# Changing an antibody against a Frankiaceae nuclear transport factor 2 family protein

The antibody covers a largely helical surface on its target, a nuclear transport factor 2 family protein from Frankiaceae. A glycine-rich stretch exposes backbone beside a cluster of acidic side chains, while a tryptophan and a neighbouring helix form a mostly nonpolar patch.

Target sequence: MAVFHSAATAAAGTGTDQLVHRLLAAVGGGNWDELSEILHPEFTITEPRSLPWGGVHIGIGSYITLMTAIVGMFDLDFRTEWLLRQGDRMILRATVTFTDRATGNNVAMPTVELFTISGGLLRASEVYFADTAALLALLPSAG

Starting heavy and light variable domains: VH: EVQLVESGGGLVQPGKSLKLSCEASGFTFSNFRMHWVRQAPGRGLESVAYINGYGSSTKYADAVKGRFTVSRDNAKNLLFLQMNILKSEDTAMYYCARKFQFVDYWGQGTMVTVSS VL: DIQMTQSPSSLPASLGDRVTINCQASQDIYNLLNWYQQKPGKAPKLLIYYYYILADGVPSRFSGSGSGRDSSFTISSLESEDIGSYYCQQSLSSIYTFGPGTKLEIK

Folding the sequences together gives this model.
Amino acid sequence: MAVFHSAATAAAGTGTDQLVHRLLAAVGGGNWDELSEILHPEFTITEPRSLPWGGVHIGIGSYITLMTAIVGMFDLDFRTEWLLRQGDRMILRATVTFTDRATGNNVAMPTVELFTISGGLLRASEVYFADTAALLALLPSAG
Amino acid sequence: EVQLVESGGGLVQPGKSLKLSCEASGFTFSNFRMHWVRQAPGRGLESVAYINGYGSSTKYADAVKGRFTVSRDNAKNLLFLQMNILKSEDTAMYYCARKFQFVDYWGQGTMVTVSS
Amino acid sequence: DIQMTQSPSSLPASLGDRVTINCQASQDIYNLLNWYQQKPGKAPKLLIYYYYILADGVPSRFSGSGSGRDSSFTISSLESEDIGSYYCQQSLSSIYTFGPGTKLEIK
């Protein structure tokens, strides 16, 4: 069972200030048809290359495929800590706990996501996990 | 424990109205998106209506648009389906269903029969 | 609405058989496909979500697979309690669409 939680501590702001919180809520609740109101059609997410799902994923459909693939491997607990904005960029700091579905083993780590806003929508995200080696160690081929 | 109990079904003539209710318990009702799903006798499952946690967004299957209205009363833990201008093809068991990532709990259903 | 097809519509099988049910969506649904079991007179029960993931408490003899528009549901060794109807369902849209169902029967 996939669980994705977002913290309710986000500051109120303009419509575009809410985009990251709306994204987290839509994904966490499985409300995938809401993404076209949040993500640019060519939304690009970049994941750490050392991970099996690493690299560049382009488009809303690829984003959905990526998210469902990750929750296929792990039960996720995602806790937002803070969000900062400067111009067309936003920085999300969170803690994610990955629980491997096959073994029940878990690891928690800080994450940072860098978002770019364009045309009133999220255009890009770059994902940074604090400890990709610890995450790789959870995967079945490592054990 | 999560419970969903539908009521308000019955026999009704074509063109008439009927209002279904679903009473929820065992969870914080306002945190969950809710669905109505129906199943005609001997037939498969068909989605009818969707409503978000606060009731600010609703969606309907094409077959019922303009005739059915979904609503909720979060203070009373109630979900409703107002069915107007009923047709014989609306004859079905109507289920109340809770959504998390997916539909995880269903009620037992209430039967609606539309017959002259 | 996203159209769902499902085959076979009826599947007679013997205890211990491996059975497979297929499902296809009218468009790419990006892994957002679930499988439900419905026993006569009962509400549906979720078995598998996002093509592959077993719901809590579901026996390991059940499995799912899929890509793009297509999914398969498999029971590795049929047991008597597995009799019922099986439905695939897309969850890309908030108005869900179900396949027409497969009635699994002991022969």
């Amino acid at each position: 069972m996939a669980v994705f939680h977002s913290a309710a501590t986000a500051a109120a702001g303009t419509g575009t200030d809410q985009l990251v919180h709306r994204l987290l809520a839509a994904v966490g609740g499985g409300n995938w048809d809401e993404l076209s109101e949040i993500l640019h059609p060519e939304f690009t997410i970049t994941e750490p290359r050392s991970l099996p799902w690493g690299g560049v994923h382009i488009g809303i459909g690829s984003y959905i495929t990526l998210m469902t693939a990750i929750v296929g491997m792990f039960d996720l607990d995602f806790r937002t800590e803070w969000l900062l904005r400067q111009g067309d960029r936003m920085i999300l700091r969170a803690t994610v706990t990955f629980t491997d579905r096959a073994t029940g083993n878990n690891v928690a780590m800080p994450t940072v996501e860098l978002f770019t806003i364009s045309g009133g929508l999220l255009r890009a995200s770059e994902v940074y996990f604090a400890d990709t080696a610890a995450l790789l160690a959870l995967l079945p081929s490592a054990g | 424990e999560v419970q969903l109990v539908e009521s308000g079904g019955g026999l009704v003539q074509p063109g008439k109205s009927l209002k279904l209710s679903c009473e929820a318990s065992g969870f914080t009702f306002s945190n969950f998106r809710m669905h109505w799903v129906r199943q005609a006798p001997g037939r498969g499952l068909e989605s009818v209506a969707y409503i978000n946690g606060y009731g600010s967004s609703t969606k309907y299957a094409d077959a019922v648009k303009g005739r059915f209205t979904v609503s909720r009363d979060n203070a009373k833990n109630l979900l409703f389906l107002q069915m107007n201008i009923l047709k014989s093809e609306d004859t079905a068991m109507y289920y109340c269903a809770r959504k998390f990532q997916f539909v995880d709990y269903w009620g037992q259903g209430t039967m609606v029969t539309v017959s002259s | 609405d996203i159209q769902m097809t499902q085959s076979p519509s009826s599947l007679p099988a013997s205890l211990g058989d491996r059975v497979t049910i297929n499902c296809q969506a009218s468009q790419d649904i990006y892994n957002l496909l679930n499988w439900y079991q419905q026993k006569p007179g009962k509400a549906p029960k979720l078995l598998i979500y996002y093509y592959y993931i077993l719901a809590d408490g579901v026996p390991s003899r059940f499995s799912g697979s899929g890509s793009g528009r297509d999914s398969s549901f498999t029971i590795s060794s049929l047991e008597s309690e597995d009799i019922g109807s099986y439905y695939c369902q897309q969850s890309l849209s908030s108005i869900y669409t179900f396949g027409p169902g497969t009635k699994l029967e002991i022969k």

All structures here are predictions, and every binding outcome is inferred from them, not measured. Numbering runs sequentially along each chain, without a standard antibody scheme.

Initially, heavy loop H3 hydrogen-bonds to the backbone of target Val27 through Gly30. Loops H1, H2 and L3 meet target Asn31, Asp33 and Glu34, while light loops L1 and L2 cover target Trp32, Ile64, Thr68 and Val71. This antibody is the first baseline, and any design that scores above the baseline replaces it.

## Design 1: heavy lysine 59 to arginine; light tyrosine 30 to glutamine, leucine 32 to isoleucine, tyrosine 50 to leucine

Heavy Lys59 in H2 forms a salt bridge with target Asp33. Light Tyr30, Leu32 and Tyr50 cover the nonpolar patch.

The design scores far below the baseline, with no reliable placement on the target. Arginine keeps the charge, so losing two aromatic rings is the more plausible cause.

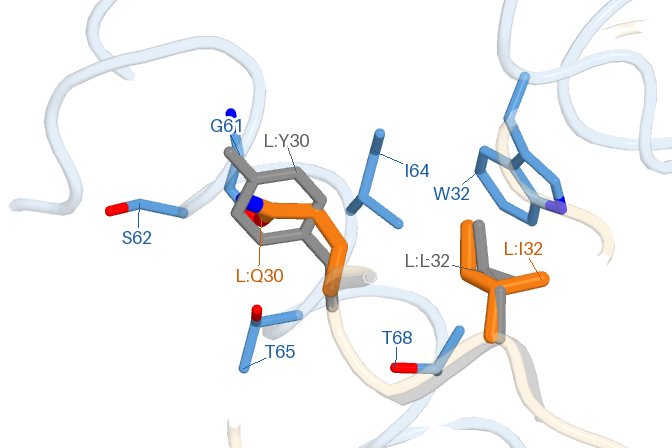
Light tyrosine 30 to glutamine and leucine 32 to isoleucine, overlaid on the baseline pose near target Trp32 and Ile64, with old side chains gray, new ones orange and target residues blue. In every panel, a dashed line is a polar contact in that particular model; a bond that most other predictions lack is treated as absent in the text.

## Design 2: light leucine 32 to phenylalanine, serine 91 to glycine

Light Leu32 in L1 rests against target Trp32, Ile64 and Thr68, and light Ser91 in L3 grazes that tryptophan.

By the model, binding becomes much less likely, and the pose is uncertain. Phenylalanine may crowd the patch, or glycine may loosen L3.

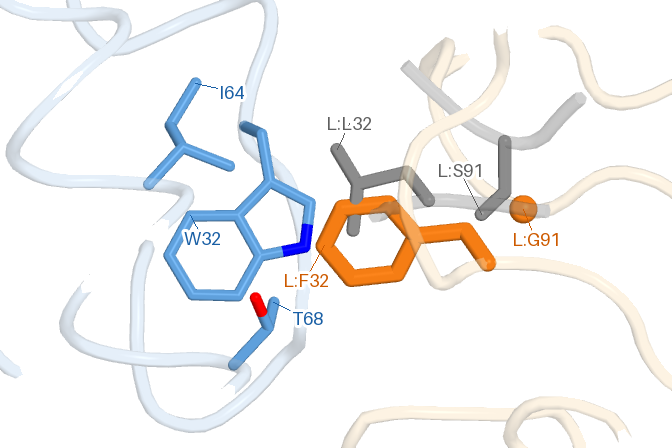
Light leucine 32 to phenylalanine and serine 91 to glycine, beside target Trp32, Ile64 and Thr68.

## Design 3: light leucine 32 to histidine, tyrosine 50 to isoleucine, isoleucine 53 to leucine, aspartate 56 to glutamate

Light Leu32 and Tyr50 share target Trp32 and Thr68. In L2, light Ile53 meets target Val71, Gly72 and Arg101, while light Asp56 has no steady partner.

These changes are predicted to be severely damaging. No dependable complex emerges, perhaps because several neighbouring nonpolar contacts are reshaped at once.

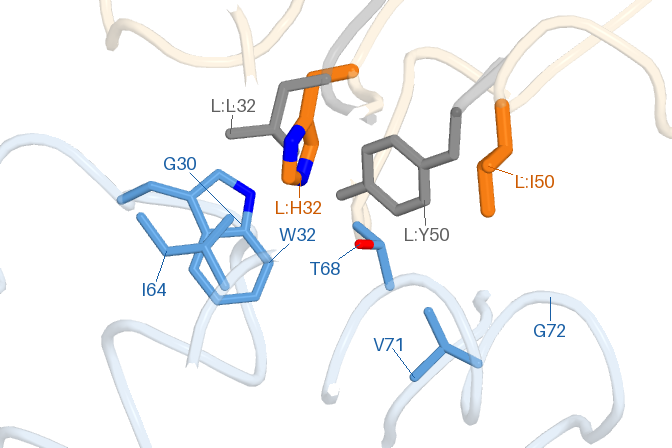
Light leucine 32 to histidine and tyrosine 50 to isoleucine, near target Trp32, Thr68 and Val71.

## Design 4: heavy phenylalanine 100 to tryptophan; light tyrosine 30 to glutamate, tyrosine 49 to serine, aspartate 56 to serine

Heavy Phe100 in H3 brushes target Val3 and Gly29, and light Tyr30 lies against target Gly61 and Ile64. Light Tyr49, a framework residue, grazes target Arg101; light Asp56 makes no lasting contact.

The combination is expected to hurt badly, and its contacts cannot be assigned. Placing a charge against nonpolar target Ile64 could contribute.

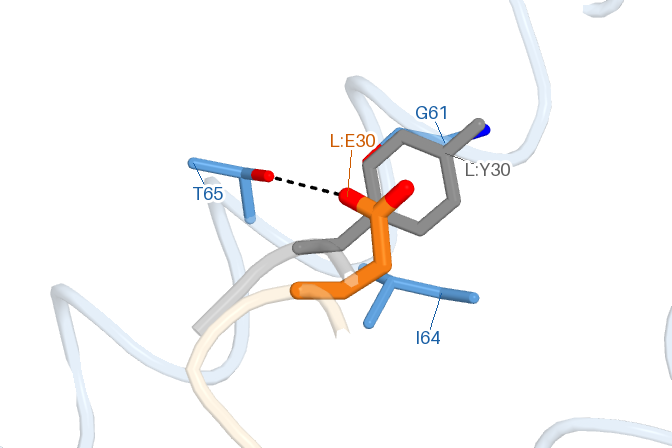
Light tyrosine 30 to glutamate, near target Gly61, Ile64 and Thr65.

## Design 5: heavy arginine 33 to asparagine; light tyrosine 30 to histidine, leucine 32 to proline, serine 93 to asparagine

Heavy Arg33 in H1 hydrogen-bonds to target Asn31 and pairs with target Glu34. Light Tyr30 and Leu32 share target Ile64, while light Ser93 skims target Asp33.

This design falls far below the baseline, without a trustworthy pose. Asparagine cannot keep the salt bridge, and proline may distort L1.

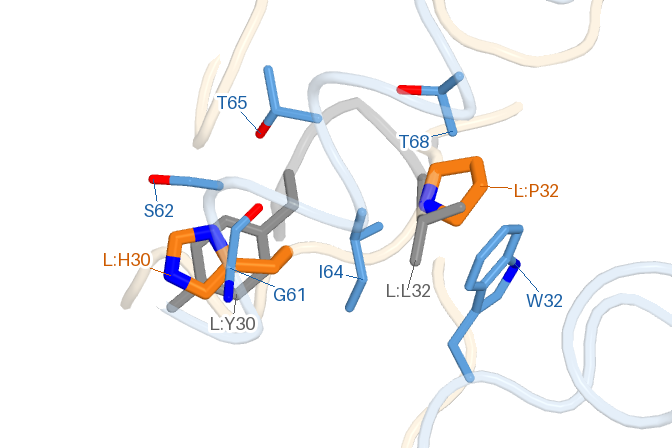
Light tyrosine 30 to histidine and leucine 32 to proline, overlaid on the baseline pose near target Trp32 and Ile64.

## Design 6: heavy arginine 33 to leucine; light serine 94 to lysine

Heavy Arg33 engages target Asn31 and Glu34. Light Ser94 in L3 hydrogen-bonds to target Asp33 through both backbone and side chain.

The model rates this pair less likely to bind. Heavy Leu33 only brushes target Asn31, and light Lys94 lies against target Asp33, keeping just the backbone bond. Lost polar contacts probably explain the decline, since the lysine forms no compensating salt bridge.

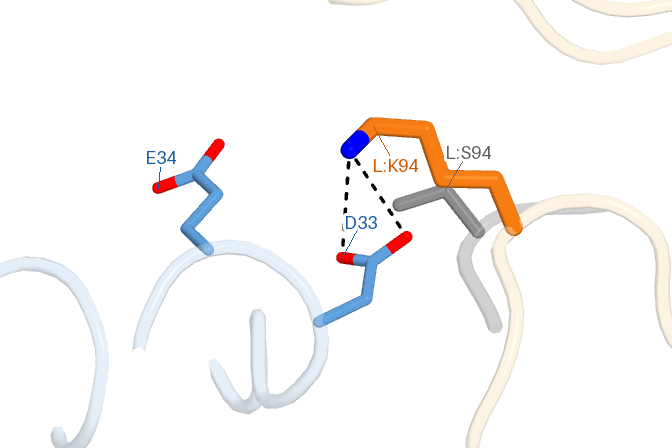
Light serine 94 to lysine, beside target Asp33 and Glu34.

## Design 7: heavy phenylalanine 100 to tryptophan; light leucine 32 to glycine, tyrosine 49 to tryptophan, serine 91 to glycine

Light Leu32 sits on the nonpolar patch, whereas the other three make only glancing contacts.

The predicted damage is large, and the model settles on no clear pose. The glycines may leave a gap around target Trp32, while the tryptophans may be hard to accommodate.

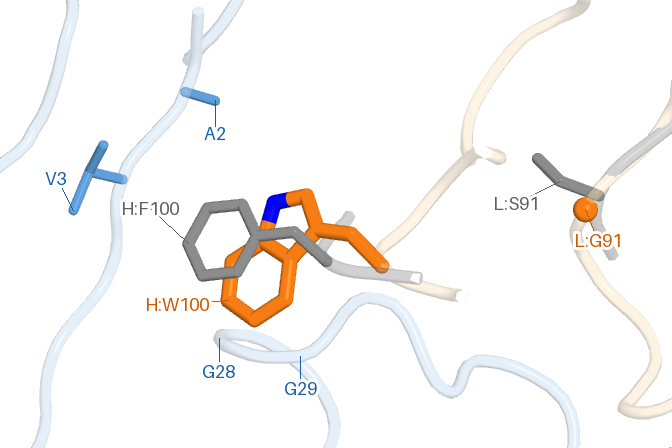
Heavy phenylalanine 100 to tryptophan and light serine 91 to glycine, overlaid on the baseline pose with target Val3 and Gly29.

## Design 8: heavy lysine 99 to glutamine, phenylalanine 100 to asparagine

In H3, heavy Lys99 hydrogen-bonds to target Asn31 and the backbone of target Gly29 and Gly30. Heavy Phe100 scarcely reaches target Val3 and Gly29.

The pair is predicted to be advantageous, and both changes enter the baseline. Heavy Gln99 keeps the backbone bonds, while heavy Asn100 has no steady contact. New hydrogen bonds join heavy Tyr50 to target Asn31, heavy Gln101 to target Gly29, and light Tyr49 to target Arg101. A neutral donor costs less to bury than lysine, and with a smaller neighbour it may let H3 settle better.

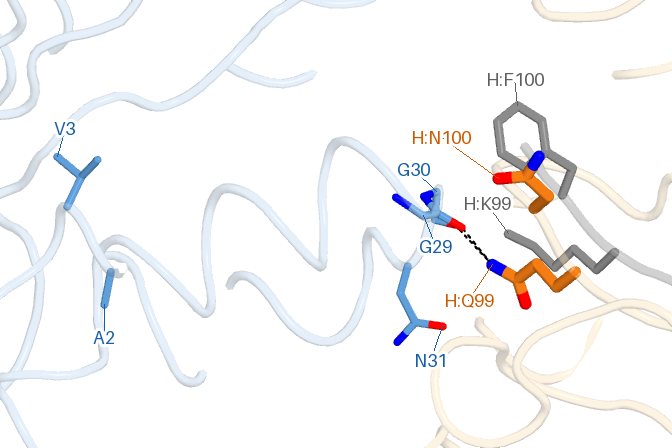
Heavy lysine 99 to glutamine and phenylalanine 100 to asparagine, near target Gly29, Gly30 and Asn31.

## Design 9: light tyrosine 49 to methionine, serine 93 to proline

Light Tyr49 now hydrogen-bonds to target Arg101, and light Ser93 lightly touches target Asp33.

This design scores far below the new baseline and cannot be placed reliably. Methionine lacks the bonding hydroxyl, and proline may bend L3 between two residues whose backbones hold target Asp33.

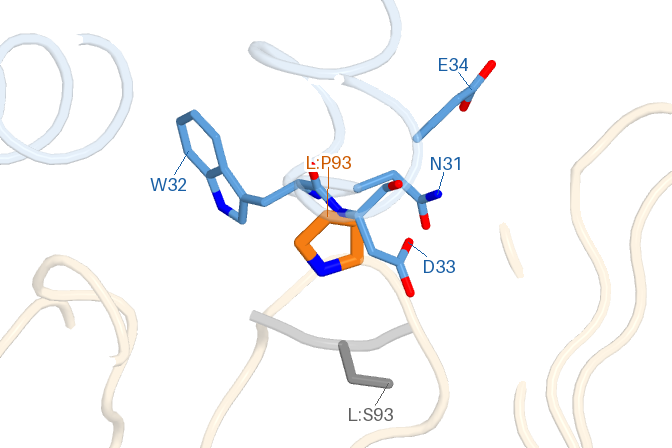
Light serine 93 to proline, overlaid on the baseline pose near target Trp32 and Asp33.

## Design 10: heavy tyrosine 50 to arginine; light tyrosine 30 to leucine, tyrosine 49 to glutamine, leucine 92 to glutamate

Heavy Tyr50 in H2 bonds to target Asn31, and light Tyr49 to target Arg101. Light Tyr30 covers target Gly61 and Ile64, while light Leu92 pairs backbones with target Asp33.

Binding is far less likely, by the model, and the arrangement is unresolved. Removing three contacting tyrosines may be costly, as may adding glutamate near the acidic cluster.

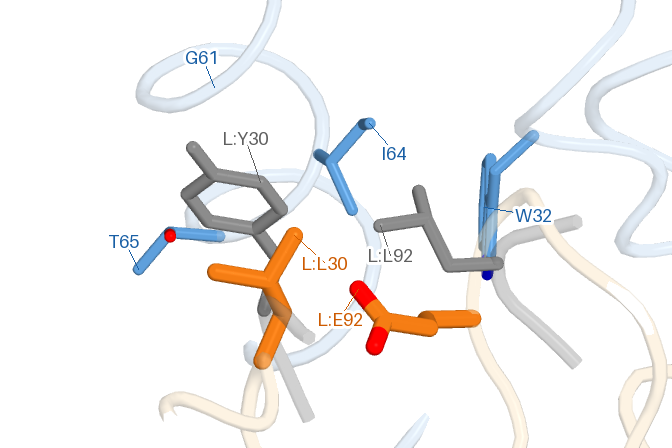
Light tyrosine 30 to leucine and leucine 92 to glutamate, near target Trp32, Gly61 and Ile64.

## Design 11: light asparagine 31 to glutamine, tyrosine 50 to tryptophan

Light Asn31 in L1 hydrogen-bonds to target Thr68, and light Tyr50 rests on target Thr68 and Val71.

These changes are expected to hurt greatly. Light Gln31 still touches target Thr68 but loses the bond. Light Trp50 adds contact with target Trp32, yet light Ile53 leaves target Val71, and H3 loses bonds to target Gly29 and Gly30. The extra bulk may shift the whole antibody.

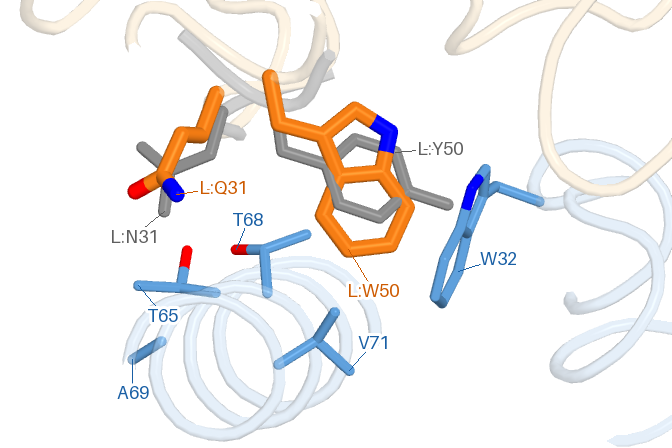
Light asparagine 31 to glutamine and tyrosine 50 to tryptophan, near target Trp32, Thr68 and Val71.

## Design 12: heavy serine 57 to arginine; light leucine 32 to valine, tyrosine 51 to valine, isoleucine 53 to asparagine

Heavy Ser57 in H2 and light Tyr51 in L2 lack steady contacts. Light Leu32 meets target Trp32, Ile64 and Thr68, and light Ile53 meets target Val71, Gly72 and Arg101.

The design scores above the baseline, so all four changes carry forward. Heavy Arg57 forms salt bridges with target Glu34 and Glu37. Light Val32 retains only target Trp32, light Asn53 only target Gly72, and light Val51 remains unengaged.

Elsewhere, heavy Phe102 reaches target Val3 and light Tyr50 bonds to target Trp32, while light Asn31 releases target Thr68 and light Ser94 loses a bond to target Asn31. The new charge pairing plausibly outweighs the losses, although no design isolates it.

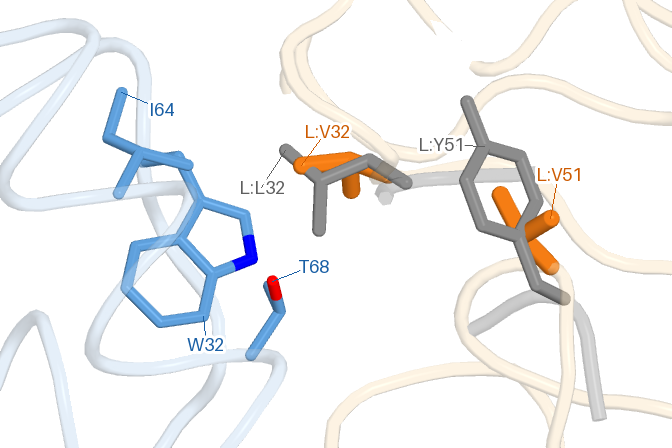
Light leucine 32 to valine and tyrosine 51 to valine, with target Trp32, Ile64 and Thr68.

## Design 13: heavy arginine 33 to tyrosine; light valine 32 to tyrosine

Heavy Arg33 hydrogen-bonds to target Asn31, and light Val32 leans on target Trp32.

The pair is predicted to be highly damaging, leaving no credible pose. Likely factors are the loss of positive charge near the acidic cluster and crowding of target Trp32.

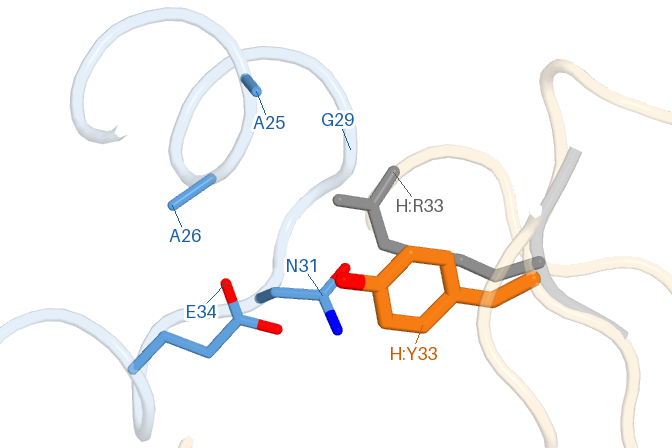
Heavy arginine 33 to tyrosine, overlaid on the baseline pose near target Asn31 and Glu34.

## Design 14: heavy tyrosine 54 to aspartate, threonine 58 to asparagine

Both residues sit in H2, and neither touches the target consistently.

The changes are expected to help and are kept. Neither new residue makes a steady contact. Heavy Arg33 gains a salt bridge and heavy Tyr50 a hydrogen bond to target Asp33, which loses its bridge to heavy Lys59 and its bond to the light Ser94 backbone. Heavy Asn52 bonds to target Glu34. The benefit seems indirect, and the contacts do not reveal how it arises.

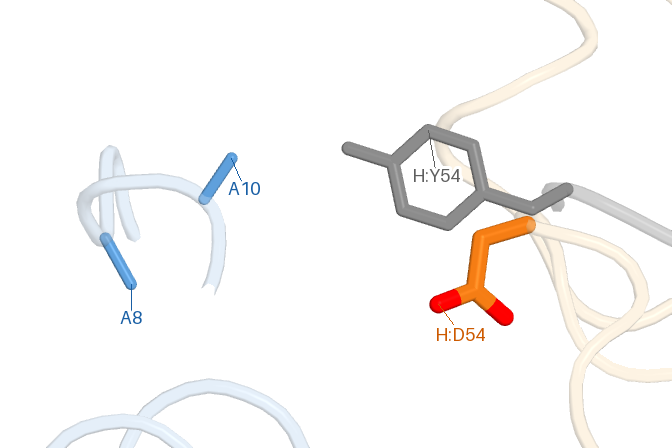
Heavy tyrosine 54 to aspartate, with target Ala8 and Ala10.

## What this target wants from a binder

Design 14 is the best overall and scores far above the start, combining the changes of designs 8, 12 and 14.

Final sequences: VH: EVQLVESGGGLVQPGKSLKLSCEASGFTFSNFRMHWVRQAPGRGLESVAYINGDGSRNKYADAVKGRFTVSRDNAKNLLFLQMNILKSEDTAMYYCARQNQFVDYWGQGTMVTVSS VL: DIQMTQSPSSLPASLGDRVTINCQASQDIYNVLNWYQQKPGKAPKLLIYYVYNLADGVPSRFSGSGSGRDSSFTISSLESEDIGSYYCQQSLSSIYTFGPGTKLEIK

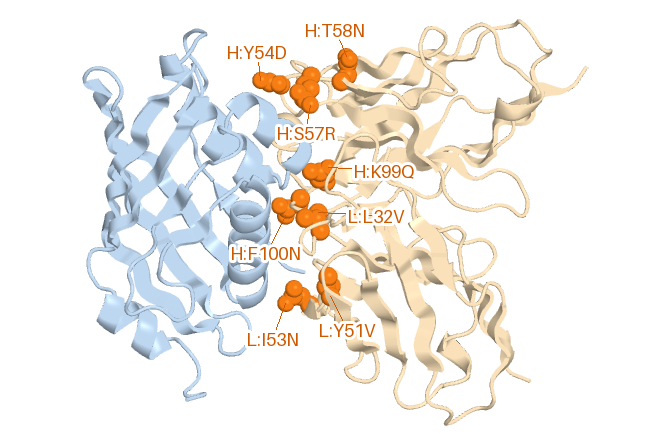
The whole final complex, with the target pale blue, the antibody pale orange and side chains that differ from the start as orange spheres.

The predictions favor positive charge from heavy Arg33 and Arg57 against target Asp33, Glu34 and Glu37, supported by hydrogen bonds from heavy Tyr50, heavy Asn52 and the light Leu92 backbone. Along the target's glycine-rich backbone, they favor the neutral amides of heavy Gln99 and Gln101. Over the nonpolar patch, they favor light Tyr30 and Tyr50 with valine or leucine at light position 32, and light Tyr49 bonding to target Arg101 nearby.

The predictions argue against replacing heavy Arg33 or those light tyrosines, adding bulk near target Trp32, and putting glycine or proline into the contacting parts of L1 and L3. Every design combines changes, so each preference for a single position remains an inference.